Target, an EthD family reductase from Actinomycetes: MYRLTVVYDEPDDKEAFDARYADEHVPLVKAVPHLTAFQLSHPQGGAPYLVAELFWNSEQDYLAASATSEMAEARAHALGCGTTFVTYAGEITAT

Starting antibody Fv, numbered sequentially along each chain: VH: QITLKESGPTLVKPTQTLTLTCTVSGFSKGLYGAHWIRQPPGKALEWLGVILYTGGIYYNAAFMSRLTITKDNSKNQVVLTMNNMDPVDTATYYCARTTYSSQSFAYWGQGTLVTVSS VL: DIQMTQSPSSLSASVGDRVTITCKASQDVKINLAWYQQKPGKAPKLLIYDTSNRATGVPDRFSGSGYGTDFTFTISSLQPEDIATYFCQQEDLYRYTFGQGTKLEIK

Here is the predicted structure of the unmutated complex.
Amino acid sequence: MYRLTVVYDEPDDKEAFDARYADEHVPLVKAVPHLTAFQLSHPQGGAPYLVAELFWNSEQDYLAASATSEMAEARAHALGCGTTFVTYAGEITAT
Amino acid sequence: QITLKESGPTLVKPTQTLTLTCTVSGFSKGLYGAHWIRQPPGKALEWLGVILYTGGIYYNAAFMSRLTITKDNSKNQVVLTMNNMDPVDTATYYCARTTYSSQSFAYWGQGTLVTVSS
Amino acid sequence: DIQMTQSPSSLSASVGDRVTITCKASQDVKINLAWYQQKPGKAPKLLIYDTSNRATGVPDRFSGSGYGTDFTFTISSLQPEDIATYFCQQEDLYRYTFGQGTKLEIK
Repeated sequence: MYRLTVVYDEPDDKEAFDARYADEHVPLVKAVPHLTAFQLSHPQGGAPYLVAELFWNSEQDYLAASATSEMAEARAHALGCGTTFVTYAGEITAT
Repeated sequence: QITLKESGPTLVKPTQTLTLTCTVSGFSKGLYGAHWIRQPPGKALEWLGVILYTGGIYYNAAFMSRLTITKDNSKNQVVLTMNNMDPVDTATYYCARTTYSSQSFAYWGQGTLVTVSS
Repeated sequence: DIQMTQSPSSLSASVGDRVTITCKASQDVKINLAWYQQKPGKAPKLLIYDTSNRATGVPDRFSGSGYGTDFTFTISSLQPEDIATYFCQQEDLYRYTFGQGTKLEIK
């Protein structure tokens, strides 16, 4: 199982960010091929502001998805949502 | 806390224009649009369209020639206008919002029945 | 458009029975599938989103599973208050389509 984690910093305008994310960004993410799960959280303690986790069955499915116009559009839209973010990609080891 | 309420006429004559208003509260003041969904009596739901936070508009292709969705952020209202009404357009009309993390409709107004007859 | 085909169109079951309803999408929708309950004269109520996640306040007797084009909705132990029509909905970007519904009755 493969996961992309996107960690968003607190935006200057939380209401505008939340609206743009929910109305515009989420639909673009859900169009990304081969997704097996998409999860969001607002971590307690106030940092980071939002964590998004996208899941695929394999690294191969993630790499195939990463080459699509759907992923490119989602990535470009994230840059315009009103805050900065960092990403982490990796295989998940079951315990 | 998120509330939606449809208002407008309940009877429209064929060829007339329907105007419905959705008043939205909760979530974020004046920044959110609403989806319009209808249900003909005894039939499946039909998604009509949406106006987004940034004013982006998407319509169901089957209706797009007759639909206009606008918003008035000062009143927290989303307005559906549907031209050239026909008796087959008789339905309960809902405004609805998706959840924050999905494209499923967690928030619905009570609905308003619009009857199209002469 | 992505067509959603439900089966059965109606069913009768007894209180305590396990009820299963299926939904087929005409195209791959990945996990993007929701289930609704609708009682006469009321707006739909969201039960399941993203295939298997229960909406807030939904009892755990309601569950969903599937992927891609084939989805299943289950009521593990039917209650009297579960009399309703149940709909699936595909959640794909701005082309939302709904199943025709399954009318559930208690016999």

Every structure and binding effect here comes from computation rather than measurement.

## Candidate 1

Is the VH Tyr32 to Arg variant a stronger or weaker binder than the starting design?

Prediction: Much stronger. The tyrosine, in CDR-H1, rests against target Ala19. Arginine keeps that contact, reaches target Ala22 and forms a salt bridge with Asp23. A positive charge suits this acidic helix, which probably outweighs the contacts VH Leu52 and Tyr53 lose with target Asp23. This becomes the running best.

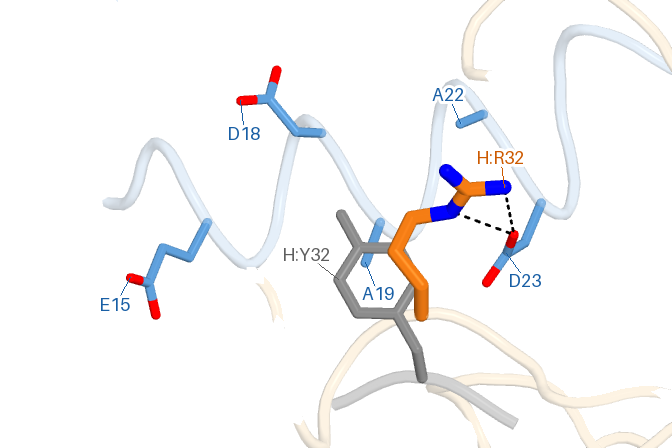
VH Tyr32 (gray) to Arg (orange), with target residues including Ala19, Ala22 and Asp23 in blue. These views use one predicted model apiece and draw its polar contacts as dashes; the text goes by what most predictions agree on, which may be fewer bonds.

## Candidate 2

Does VH Tyr100 to His hurt binding?

Prediction: Yes, badly. This CDR-H3 tyrosine hydrogen-bonds to target Asp18 and lies against Asp18, Tyr21, Ala22 and Leu40. Histidine touches only Asp18, suggesting that its smaller, more polar ring cannot cover this largely nonpolar patch.

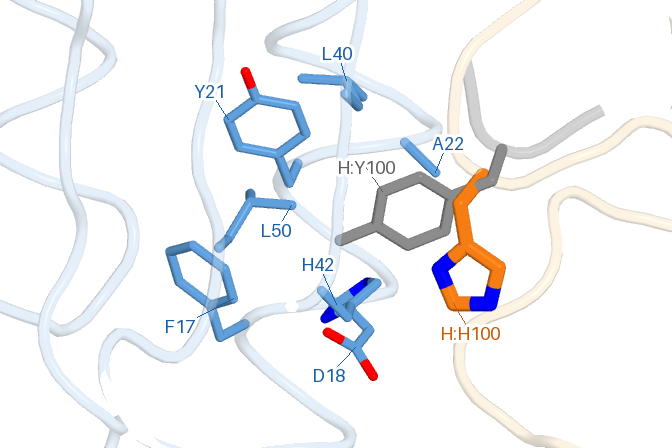
VH Tyr100 to His, beside target Asp18, Tyr21, Ala22 and Leu40.

## Candidate 3

Should I prioritize VH Arg32 to Pro, VH Tyr53 to Glu and VL Lys30 to Tyr together when choosing which binders to make?

Prediction: No, deprioritize them; binding falls sharply. Proline gives up the salt bridge to target Asp23, and glutamate brings a like charge close to that aspartate. The VL tyrosine trades target Ala31 and Val32 for His34. Repulsion near Asp23 is a plausible cause, but no mutation is isolated.

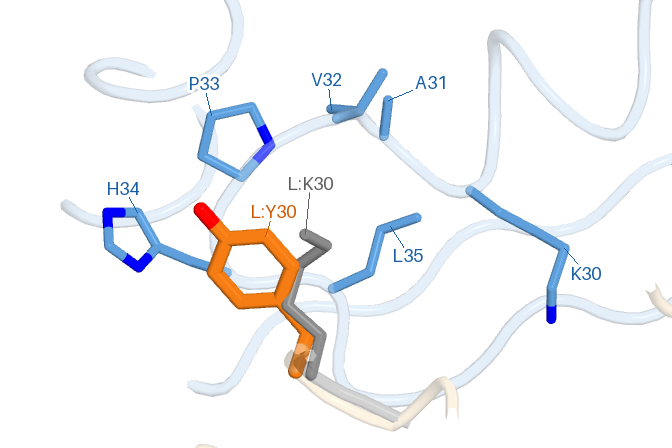
VL Lys30 to Tyr, beside target Ala31, Val32, Pro33 and His34.

## Candidate 4

Is the VL Arg95 to Lys variant a stronger or weaker binder than the running best?

Prediction: Neither, about on par with it. Neither side chain makes lasting contact with the target from this CDR-L3 position, and the positive charge is preserved. The running best keeps its arginine.

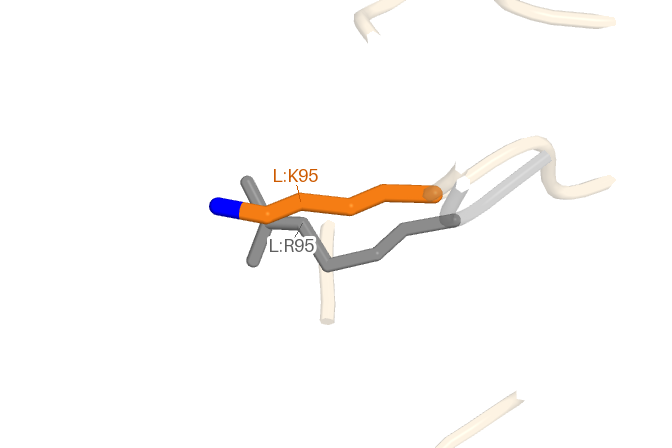
VL Arg95 to Lys, with no target residue near enough to draw.

## Candidate 5

Does combining VH Arg32 to Tyr, VH Ser101 to Ile and VH Gln103 to Tyr hurt binding?

Prediction: Yes, severely. The mutations remove the arginine that pairs with target Asp23 and enlarge the side chains facing target Leu40 and Pro27. The modelled complex is too uncertain for its contacts to explain the result, though undoing the first candidate's gain probably contributes.

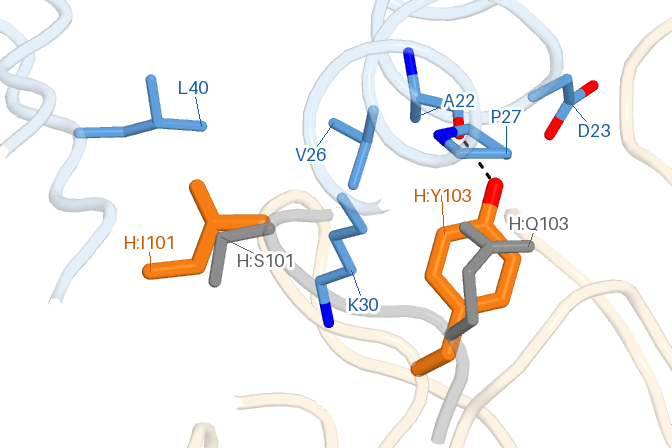
VH Gln103 to Tyr and VH Ser101 to Ile, with target Pro27, Lys30 and Leu40.

## Candidate 6

Should I prioritize a binder with VH Leu31 to Tyr, VH Gln103 to Met and VL Tyr94 to Met?

Prediction: No; binding drops steeply. VH Leu31 sits against target Glu15, whereas its replacement only grazes Ala22. Both methionines meet target Pro27, but VH Arg32 loses its salt bridge to target Asp23, and VH Gly33 its backbone hydrogen bond there. The new packing may not repay those polar losses.

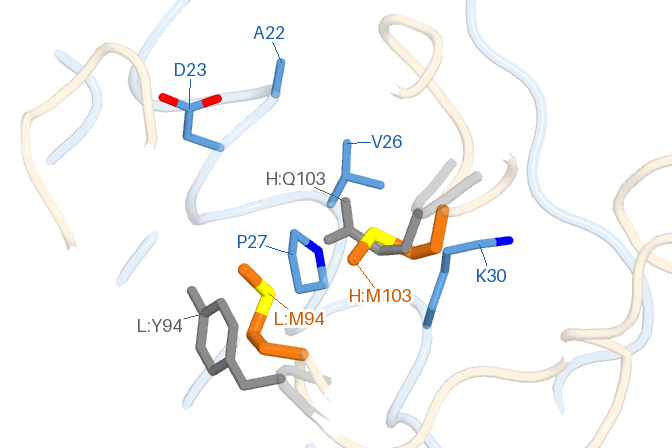
VH Gln103 to Met and VL Tyr94 to Met, near target Asp23, Pro27 and Lys30.

## Candidate 7

With VH Arg32 to Tyr, VH Tyr53 to Arg and VH Tyr100 to Arg, is the binder stronger or weaker than the running best?

Prediction: Much weaker. The new arginines form salt bridges with target Asp23 and Asp18. However, VH position 32 loses its hold on the target, and VH position 100 no longer covers target Tyr21, Ala22 and Leu40. Extra charge pairs seem a poor substitute for that fit.

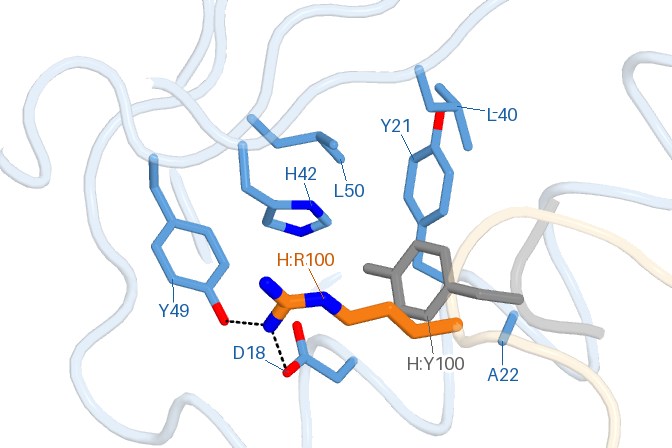
VH Tyr100 to Arg, among target Asp18, Tyr21, His42 and Tyr49.

## Candidate 8

Does VH Tyr100 to Glu hurt binding?

Prediction: Yes, greatly. Glutamate loses the hydrogen bond to target Asp18 and merely brushes Ala22, Val26, Leu40 and His42. A negative charge is probably ill suited to a nonpolar patch bordered by an aspartate.

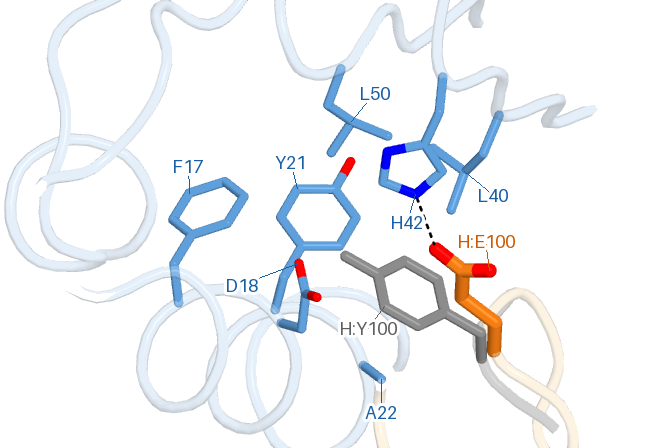
VH Tyr100 to Glu, facing target Asp18, Ala22, Leu40 and His42.

## Candidate 9

Should I prioritize VL Lys30 to Ser?

Prediction: No, deprioritize it; binding falls. This CDR-L1 lysine runs along target Ala31, Val32 and Pro33. Serine exchanges that packing for a hydrogen bond to the backbone of target Leu35, which apparently offers less than lysine's long carbon chain.

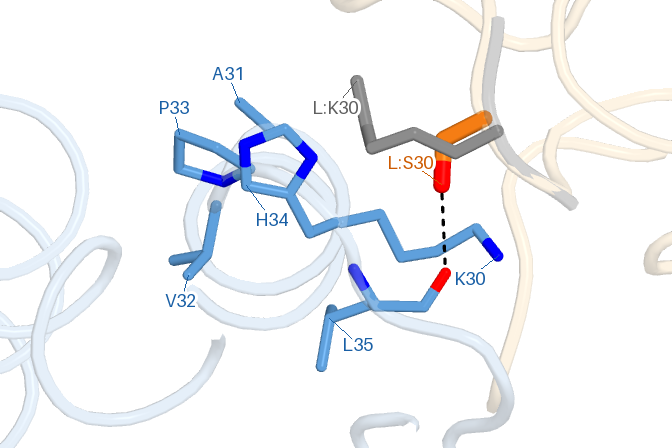
VL Lys30 to Ser, beside target Ala31, Val32, Pro33 and Leu35.

## Candidate 10

Is the VH Tyr100 to Thr variant stronger or weaker than the running best?

Prediction: Far weaker. Threonine no longer reaches target Asp18 or Tyr21 and only skims Ala22, Val26 and Leu40. As with histidine and glutamate, losing the broad ring is the likely cost. CDR-H1 also loses contacts with target Glu15 and Asp23.

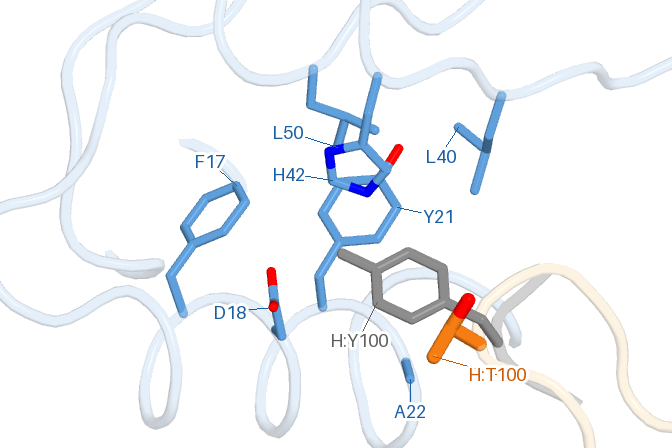
VH Tyr100 to Thr, near target Asp18, Tyr21, Ala22 and Leu40.

## Candidate 11

Does VH Gln103 to Phe hurt binding?

Prediction: Yes, by a wide margin. Phenylalanine keeps glutamine's contact with target Pro27 and adds target Lys30, so the local contacts do not readily explain the loss. One possibility is that the rigid ring shifts the binder, since VH Leu31 leaves target Glu15 and VH Arg32 leaves target Ala22.

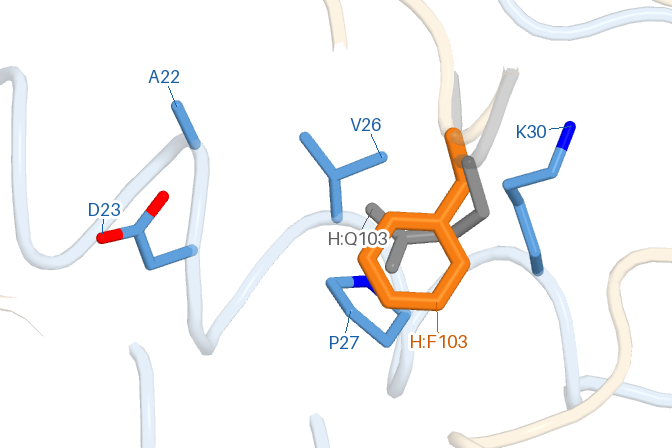
VH Gln103 to Phe, beside target Val26, Pro27 and Lys30.

## Candidate 12

Should I prioritize VH Tyr53 to Phe when choosing which binders to make?

Prediction: No; binding falls a long way. Without its hydroxyl, this CDR-H2 ring keeps target Ala19, trades Ala16 for Glu15, and the residue gains a backbone hydrogen bond with Asp23. Meanwhile VH Arg32 loses its packing against target Ala22 and Asp23. That rearrangement may matter, but the contacts give no clear reason for so large a drop.

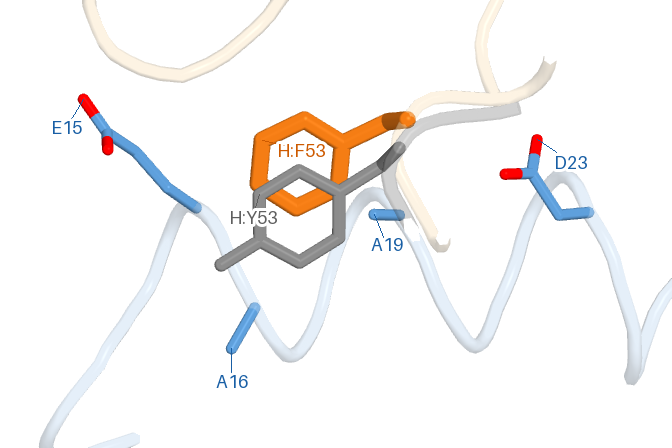
VH Tyr53 to Phe near target Glu15, Ala16, Ala19 and Asp23, with the old binder overlaid on the new pose.

## Candidate 13

Do VH Tyr100 to Gly, VH Ser102 to Asp and VL Leu93 to Met give a stronger or weaker binder than the running best?

Prediction: A much weaker one. Glycine has no side chain to cover target Tyr21 and Leu40. The aspartate, like the serine, hardly meets target Val26 and Lys30, while VL position 93 moves from target Pro27 to Leu28 and Ala31. The earlier single mutations suggest that losing VH Tyr100 could be enough to explain this.

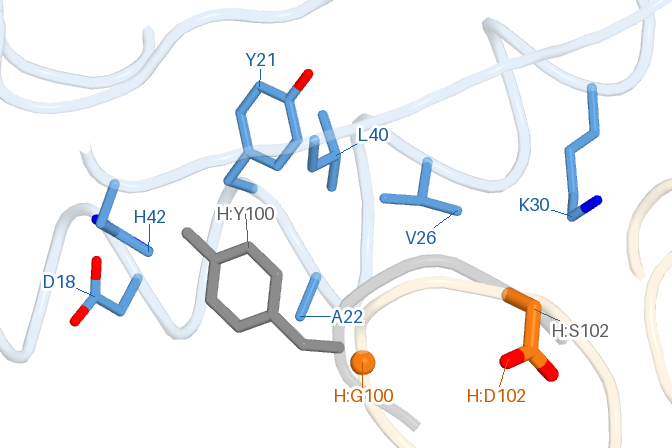
VH Tyr100 to Gly and VH Ser102 to Asp, with target Tyr21, Val26, Lys30 and Leu40.

## Candidate 14

Does combining VH Leu31 to Ala, VH Tyr100 to Phe and VL Lys30 to Tyr hurt binding?

Prediction: Yes, heavily. Phenylalanine retains the ring's packing and extends it to target His42 and Leu50, but cannot hydrogen-bond to Asp18. Alanine loses target Glu15, the VL tyrosine leaves target Ala31 and Val32, and the VH Arg32 salt bridge breaks. With so much changing, the hydroxyl's value remains unknown.

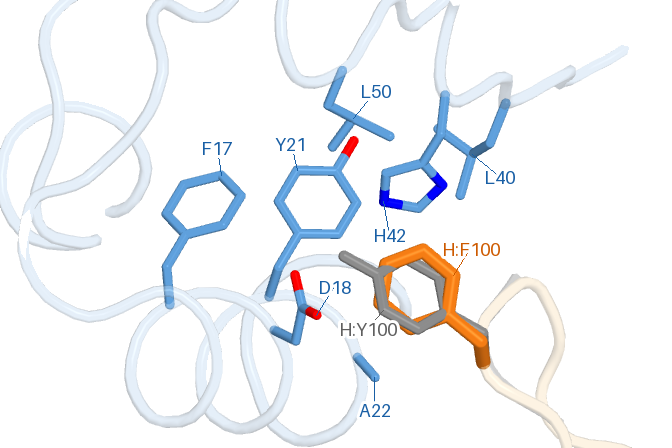
VH Tyr100 to Phe, among target Asp18, Tyr21, Leu40, His42 and Leu50.

## Candidate 15

Is VH Ser102 to Phe worth prioritizing?

Prediction: No; binding falls sharply. Serine lightly touches target Val26 and Lys30, whereas phenylalanine finds no stable contact. VH Arg32 and Gly33 also lose their polar links to target Asp23, so the bulky ring may be disturbing how the neighboring loops sit.

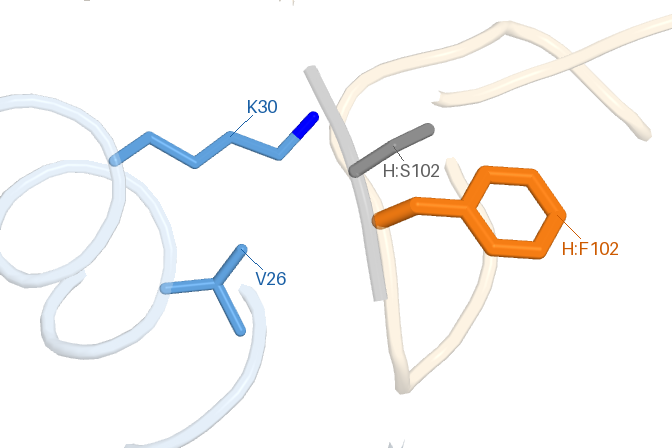
VH Ser102 to Phe, with target Val26 and Lys30.

## Candidate 16

With VH Gly30 to Tyr, VH Tyr53 to Gln and VL Asp92 to Tyr, is the binder stronger or weaker than the running best?

Prediction: Stronger. Two positions that had no lasting contact now engage: VH Tyr30 lies against target Glu15, and VL Tyr92 against target Ala31. The glutamine keeps target Ala19, and both it and VH Thr54 gain backbone hydrogen bonds with target Asp23. Together these may outweigh the loss of the VH Arg32 salt bridge, although no single mutation can take the credit. All three join the running best.

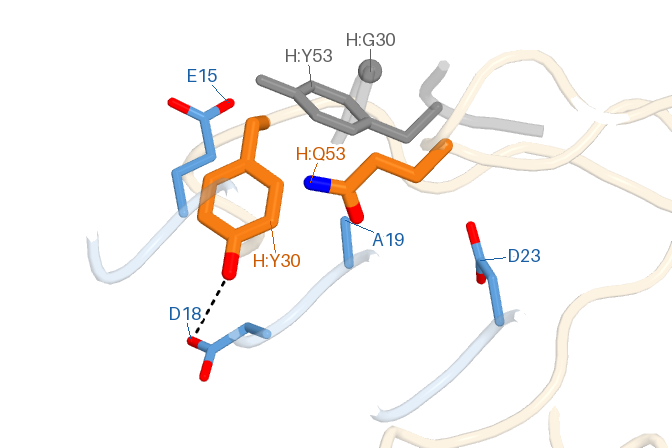
VH Tyr53 to Gln and VH Gly30 to Tyr near target Glu15, Ala19 and Asp23, with the old binder overlaid on the new pose.

## What the predictions favor

The best design overall is candidate 16, which carries VH Gly30 to Tyr, VH Tyr32 to Arg, VH Tyr53 to Gln and VL Asp92 to Tyr. It is predicted to bind far better than the starting design, with a confidently modelled interface.

Its sequence: VH: QITLKESGPTLVKPTQTLTLTCTVSGFSKYLRGAHWIRQPPGKALEWLGVILQTGGIYYNAAFMSRLTITKDNSKNQVVLTMNNMDPVDTATYYCARTTYSSQSFAYWGQGTLVTVSS VL: DIQMTQSPSSLSASVGDRVTITCKASQDVKINLAWYQQKPGKAPKLLIYDTSNRATGVPDRFSGSGYGTDFTFTISSLQPEDIATYFCQQEYLYRYTFGQGTKLEIK

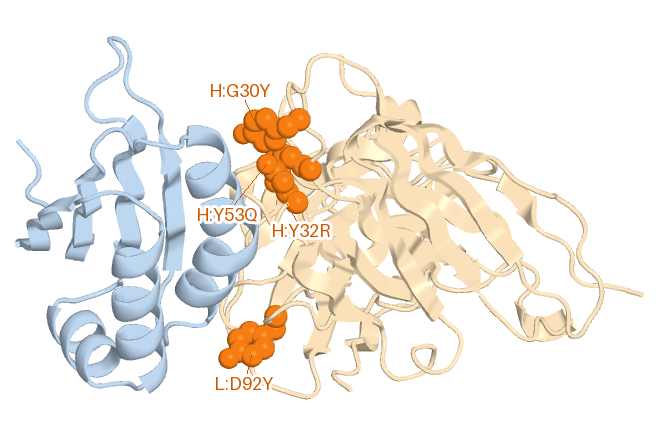
The whole final complex, with the target pale blue, the binder pale orange and side chains that differ from the start as orange spheres.

The predictions favor tyrosine at VH 100, spread over target Asp18, Tyr21, Ala22 and Leu40. Every candidate that replaces it fares far worse.

They also favor polar partners for target Asp23. Arginine at VH 32 brings the only gain traceable to a single mutation, yet its salt bridge is absent from the best design, where VH Gln53, VH Thr54 and VL Tyr94 supply hydrogen bonds to that residue.

In VL, a long lysine at position 30 is preferred to serine beside target Ala31 and Pro33. VL Asp50 and Glu91 form salt bridges with target Lys30, and VL Asn32 hydrogen-bonds to its backbone, though these three are untested by mutation. Tyrosines at VH 30 and VL 92 broaden the interface and are favored as a set with VH Gln53.

The predictions argue against phenylalanine at VH 53, 102 or 103, against glutamate at VH 100 and, less certainly, against a negative charge beside target Asp23. New contacts alone are a poor guide: each has to be weighed against what the other loops give up.